Adenylate kinase from an unclassified member of Candidatus Micrarchaeota posed a problem of mixed chemistry. Its binding site combined flexible arginines, acidic residues, exposed backbone and nonpolar side chains. A partner had to cover this surface while compensating each polar group for the water it displaced.

Target sequence: MGRVIVLFGAPGSGKGTQGEMLEKQFGLPRVSTGDLFRALPDEGAGKEIQELMAHGSLVPDEKVIELLKQELAKSAYENGFILDGFPRTVPQAKALDALLAELNQALEAVVYLDASEAEIKRRLGGRWTCRECNKIYNFRGKPAAECSECGGALYQREDDTPHGIEQRLRTYRQKTAPLINYYQGKGVLRKVAVPDRAQKEDVFKLVLKQLGAGTENKRK

The starting design was a 92-residue minibinder: MISEDVKVKAYKLPGTNLRNIERYQKIDPDDDEFEQIFMIVYNKKTKRALYLDIDGNIKILTKEQLLEKLEKMRKDMSPKVYEALKELIESL

All structures and changes in binding described here came from computation, with no experimental measurement. Each variant was compared with the parent sequence, meaning the best design up to that point.

## Positions 11 and 13

With Y to Q at position 11 and L to N at position 13 swapped in, the design ended up a stronger predicted binder. Binder Y11 had rested against target R38 and hydrogen-bonded to it, whereas glutamine made no lasting contact. In the adjoining loop, position 13 traded packing on target A39 for a hydrogen bond to the backbone of R38. An amide may have suited this exposed backbone better, although neither substitution was tested alone. Both were carried forward.

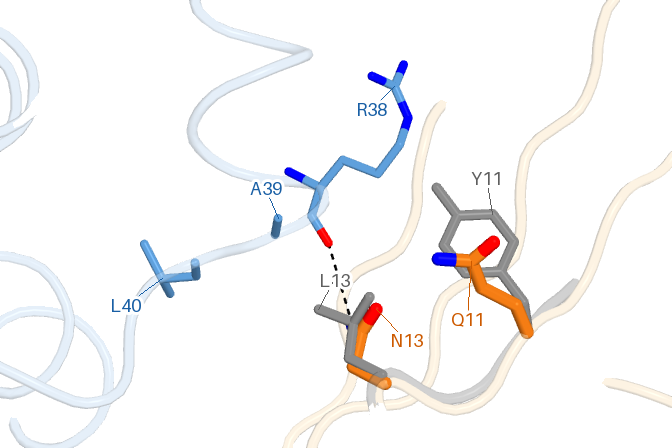
L to N at position 13 and Y to Q at position 11, with old side chains gray, new ones orange, and target R38, A39 and L40 blue. Here and below, any dashes link polar atoms that lie close in one sampled model; the description keeps to bonds found in a majority of the models.

## Positions 43, 49 and 52

N to R at position 43, A to K at position 49 and L to T at position 52 left a far weaker predicted binder. In the parent sequence, N43 hydrogen-bonded to target Q50, while A49 and L52 grazed target M53 and G34, respectively. The variant could not be placed reliably, so its contacts offered no explanation. Adding two long cations and removing a leucine may have disturbed the binder's sheet.

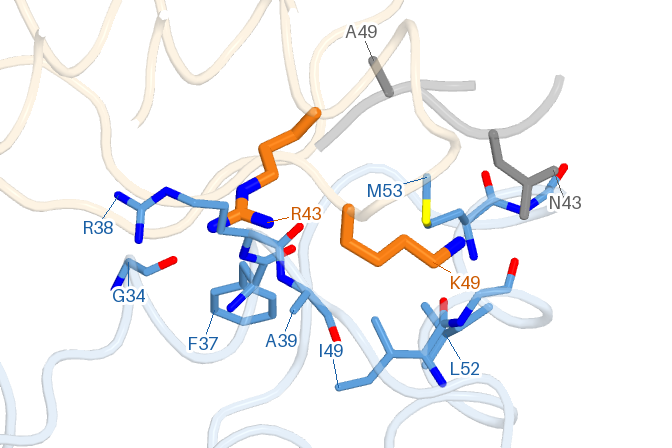
N to R at position 43 and A to K at position 49, overlaid on the parent pose near target F37, Q50 and M53.

## Positions 25 and 39

Next to the parent sequence, the variant with Q to E at position 25 and M to L at position 39 was predicted to bind equally well. Position 25 exchanged a hydrogen bond to target T129 for a salt bridge with R157. Binder L39 still lay against target G34 and R38 but lacked methionine's contact with F37. Gains and losses may have cancelled, and neither substitution was kept.

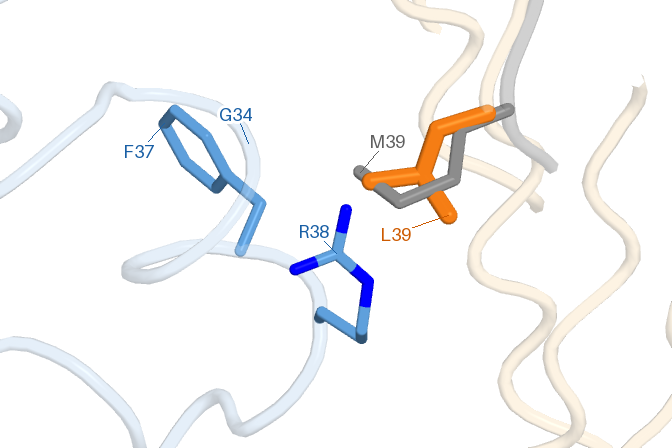
M to L at position 39, beside target G34, F37 and R38.

## Positions 22 and 27

The variant with E to A at position 22 and I to S at position 27 bound worse in the model. Alanine gave up glutamate's packing and salt bridge with target R38, while loop position 27 went from brushing target R127 to forming a backbone hydrogen bond with it. The binder also shifted, losing the salt bridge from its D55 to target R168. The cost could not be assigned to either substitution, and both were discarded.

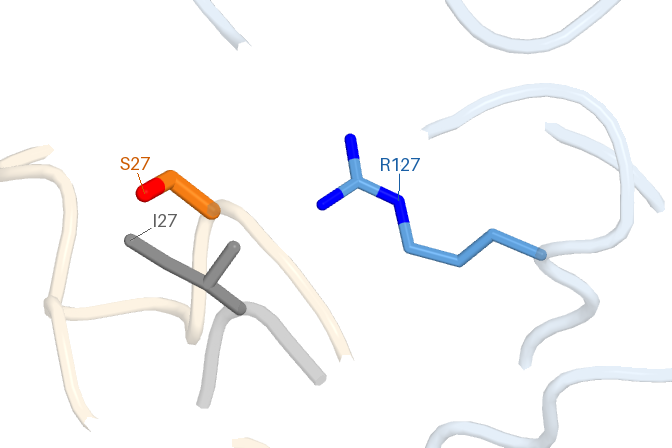
I to S at position 27, beside target R127.

## Position 25

With Q to Y at position 25, predicted binding was greatly reduced. The glutamine, on the second strand, had hydrogen-bonded to target T129, but the tyrosine variant had no dependable placement on the target. Since glutamate had been tolerated, the rigid ring was plausibly too bulky for a space that accepted slender side chains. Glutamine stayed.

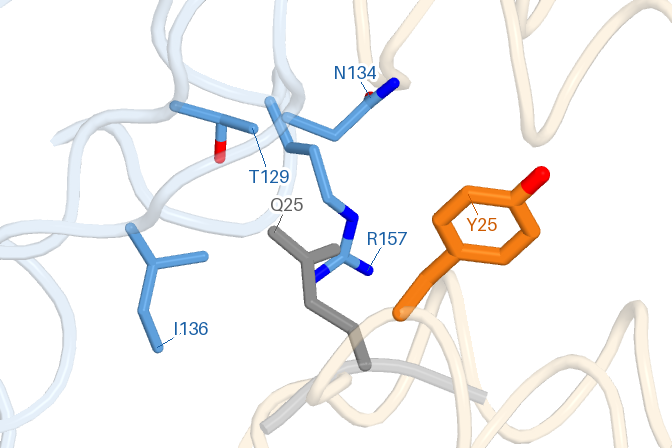
Q to Y at position 25, overlaid on the parent pose near target T129, N134, I136 and R157.

## Positions 6 and 20

Swapping in V to I at position 6 and N to F at position 20 gave predicted binding much like that of the parent sequence. Either residue at position 6 leaned on target N134. Position 20 exchanged a hydrogen bond to the backbone of target R38 for packing against that residue, while binder I60 lost contact with target S57 and L58. The trade appeared even, and the pair was dropped.

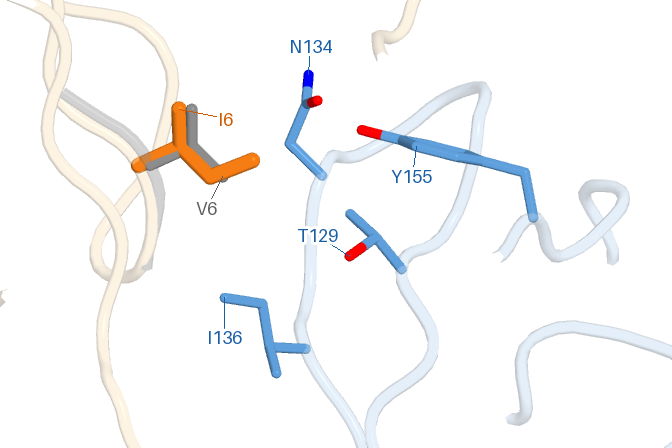
V to I at position 6, near target T129, N134, I136 and Y155.

## Positions 23, 24 and 36

R to Y at position 23, Y to I at position 24 and Q to E at position 36 left the design a stronger predicted binder. Binder R23 had held a positive charge near target R157, whereas the neutral tyrosine only skimmed target Y155. Position 24 lost a marginal contact with target R38, and position 36 turned one into a salt bridge. Less repulsion and a new ion pair were plausible causes, though their shares were unresolved. All three substitutions entered the parent sequence.

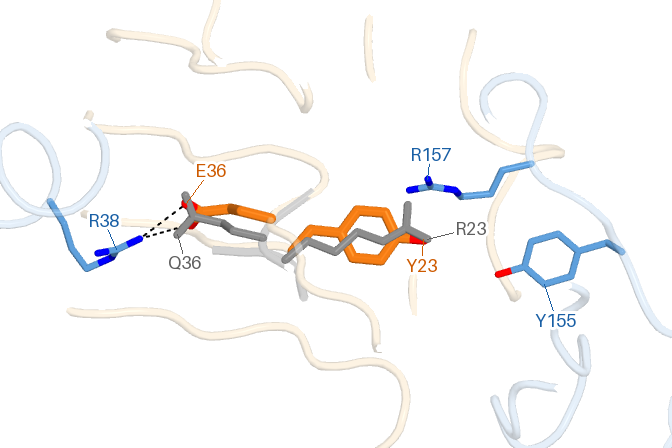
R to Y at position 23 and Q to E at position 36, with target R38, Y155 and R157.

## Arginine at position 54

Compared with the parent sequence, the variant with I to R at position 54 was computed to bind about equally well. The loop isoleucine had rested on target R168. Arginine formed a salt bridge with target D159 but also approached R157 and R168, so repulsion probably offset the attraction. Isoleucine was retained.

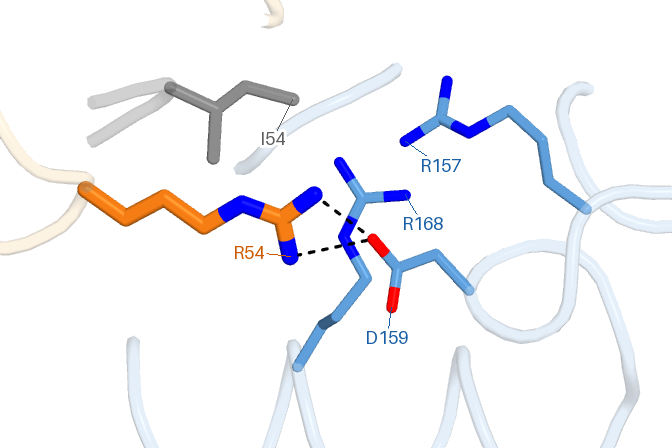
I to R at position 54 near target R157, D159 and R168, with the parent overlaid on the new pose.

## Positions 22, 46 and 79

The variant with E to D at position 22, T to V at position 46 and P to N at position 79 bound about as well in the model. The shorter acid kept the salt bridge with target R38 without the packing. Valine, similar in shape to threonine, preserved the contact with target A54, and asparagine loosened proline's contact with target R131. None was carried forward.

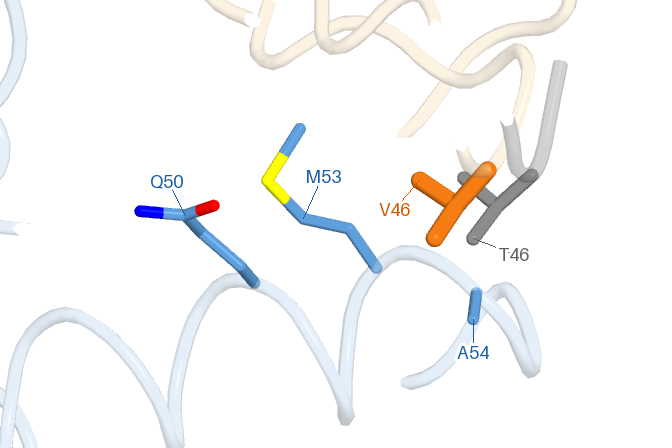
T to V at position 46, near target Q50, M53 and A54.

## Positions 22, 76 and 81

With E to N at position 22, D to F at position 76 and V to A at position 81, binding was predicted to be maintained. Position 22 lost its salt bridge with target R38. Position 76 gave up target R157 and the backbone of E158 to lie against D159, and position 81 lost a faint contact with target N134. The charge at 22 therefore seemed dispensable here, perhaps because binder E36 now also paired with target R38. The parent sequence stood.

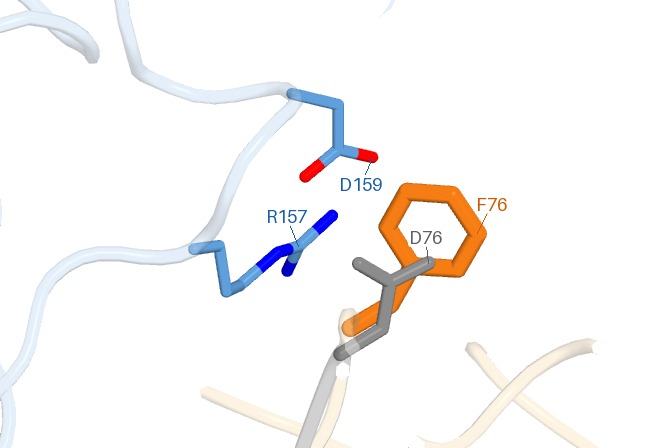
D to F at position 76 near target R157 and D159, with the parent overlaid on the new pose.

## Position 20

With N to I at position 20 swapped in, the design became a stronger predicted binder. This strand position exchanged its hydrogen bond to the backbone of target R38 for packing on that residue. Nearby, binder N13 gained a hydrogen bond to the backbone of target L40, while binder Q25 lost its bond to target T129. Arginine's methylene groups offer a nonpolar surface, and a branched side chain suits a strand. Phenylalanine had also packed here without a net gain, so shape may have mattered, although that variant carried a second substitution. Isoleucine was adopted.

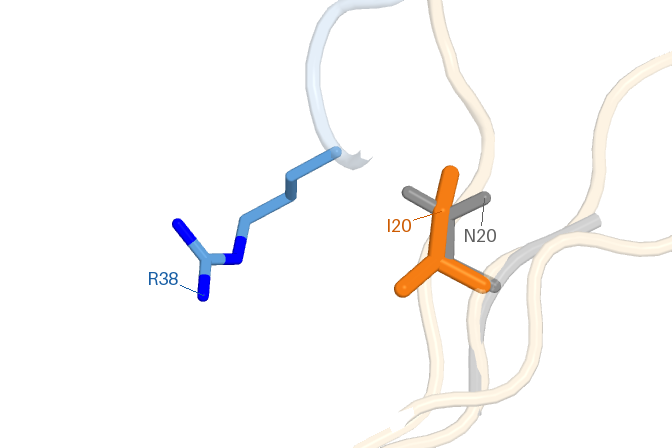
N to I at position 20, beside target R38.

## Position 2

I to V at position 2 left an equally good predicted binder. Both side chains, near the binder's amino terminus, lay against target N134, suggesting that the extra carbon contributed little. The substitution was not kept.

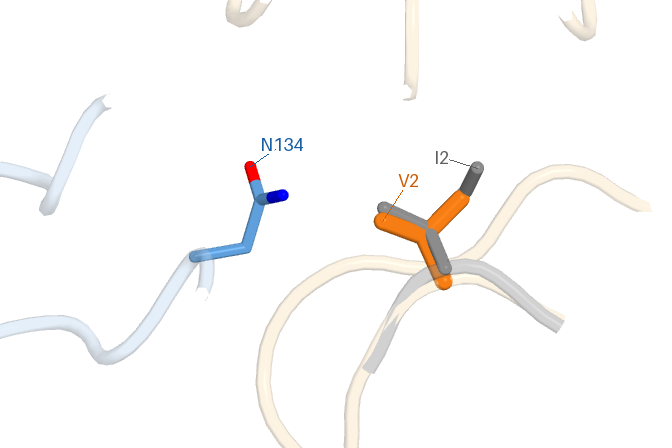
I to V at position 2, beside target N134.

## Position 31

Beside the parent sequence, the variant with D to H at position 31 was expected to bind about equally well. This loop residue traded a hydrogen bond to target T17 for packing against target K200, and binder D28 lost its hydrogen bond to target N138. The two arrangements seemed comparable, and aspartate remained.

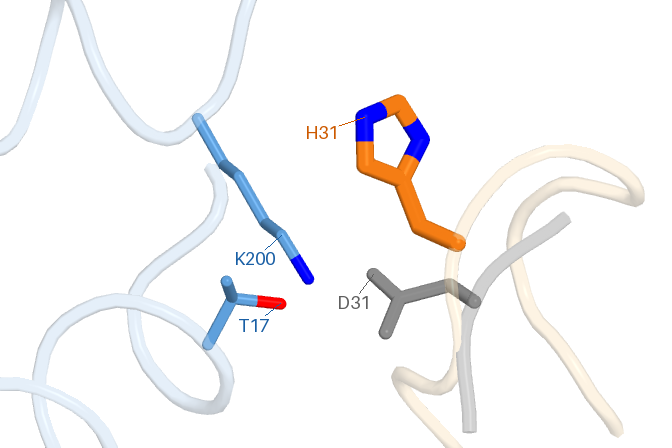
D to H at position 31, with target T17 and K200.

## Position 52

The variant with L to I at position 52 was modelled to bind about as well. Leucine, on the fourth strand, had scarcely reached target G34, whereas its isomer packed against target F37. The added nonpolar contact brought no evident benefit, and leucine stayed.

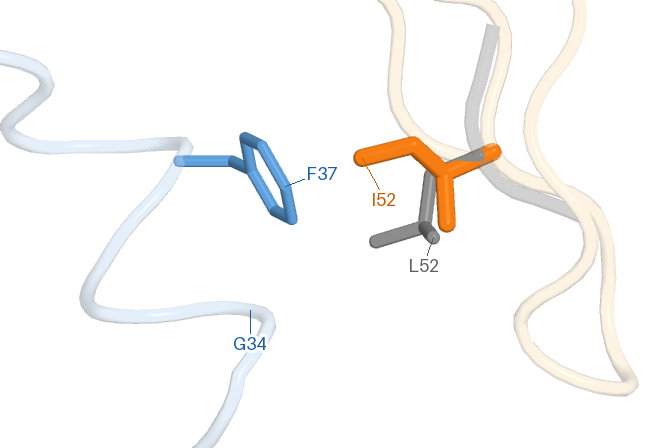
L to I at position 52, near target G34 and F37.

## Methionine at position 54

With I to M at position 54, predicted binding was maintained. Methionine lay against target D159 and R168 as isoleucine had, suggesting that this loop position tolerated different shapes. The parent sequence was unchanged.

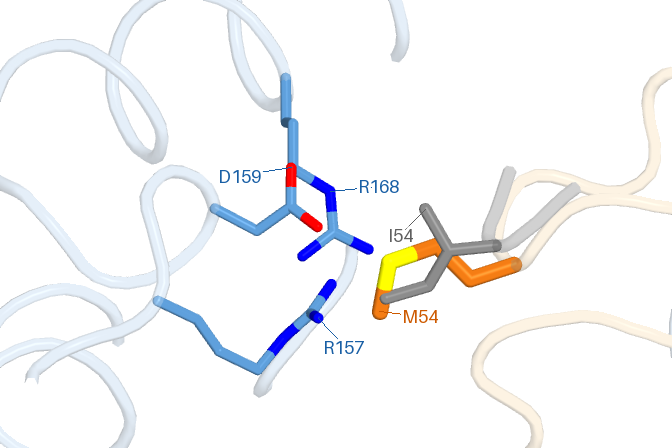
I to M at position 54, near target R157, D159 and R168.

## What the predictions favored

The best design was the variant that introduced isoleucine at position 20, and it also carried Q11, N13, Y23, I24 and E36. It was predicted to bind far better than the starting design, with a confidently modelled interface.

Final sequence: MISEDVKVKAQKNPGTNLRIIEYIQKIDPDDDEFEEIFMIVYNKKTKRALYLDIDGNIKILTKEQLLEKLEKMRKDMSPKVYEALKELIESL

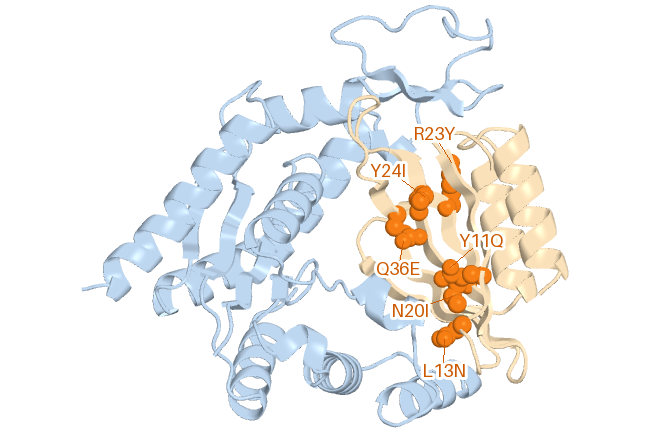
The final complex, with the target pale blue, the binder pale orange and side chains that differ from the start as orange spheres.

The predictions favored meeting target R38 and its neighbors with several kinds of chemistry: a branched nonpolar side chain at binder position 20, an acid at 36 alongside the more replaceable one at 22, and a small amide at 13 for the nearby backbone. Of these gains, only that at position 20 was isolated. A neutral residue at binder position 23, near target R157, also belonged to a favored combination.

The rest of the modelled interface was largely inherited. Nonpolar binder residues M39, V41, L50, I58 and I60 covered target F37 and M53, while the binder's acidic E35, D55 and D76 paired with target R127, R168 and R157, respectively. The binder's amino-terminal residues and P29 lay along the target strand from N134 to N138.

The predictions argued against a bulky ring at binder position 25, against combining A22 with S27, and against combining R43, K49 and T52. Conservative nonpolar exchanges at positions 2, 52 and 54 were tolerated but offered no predicted advantage.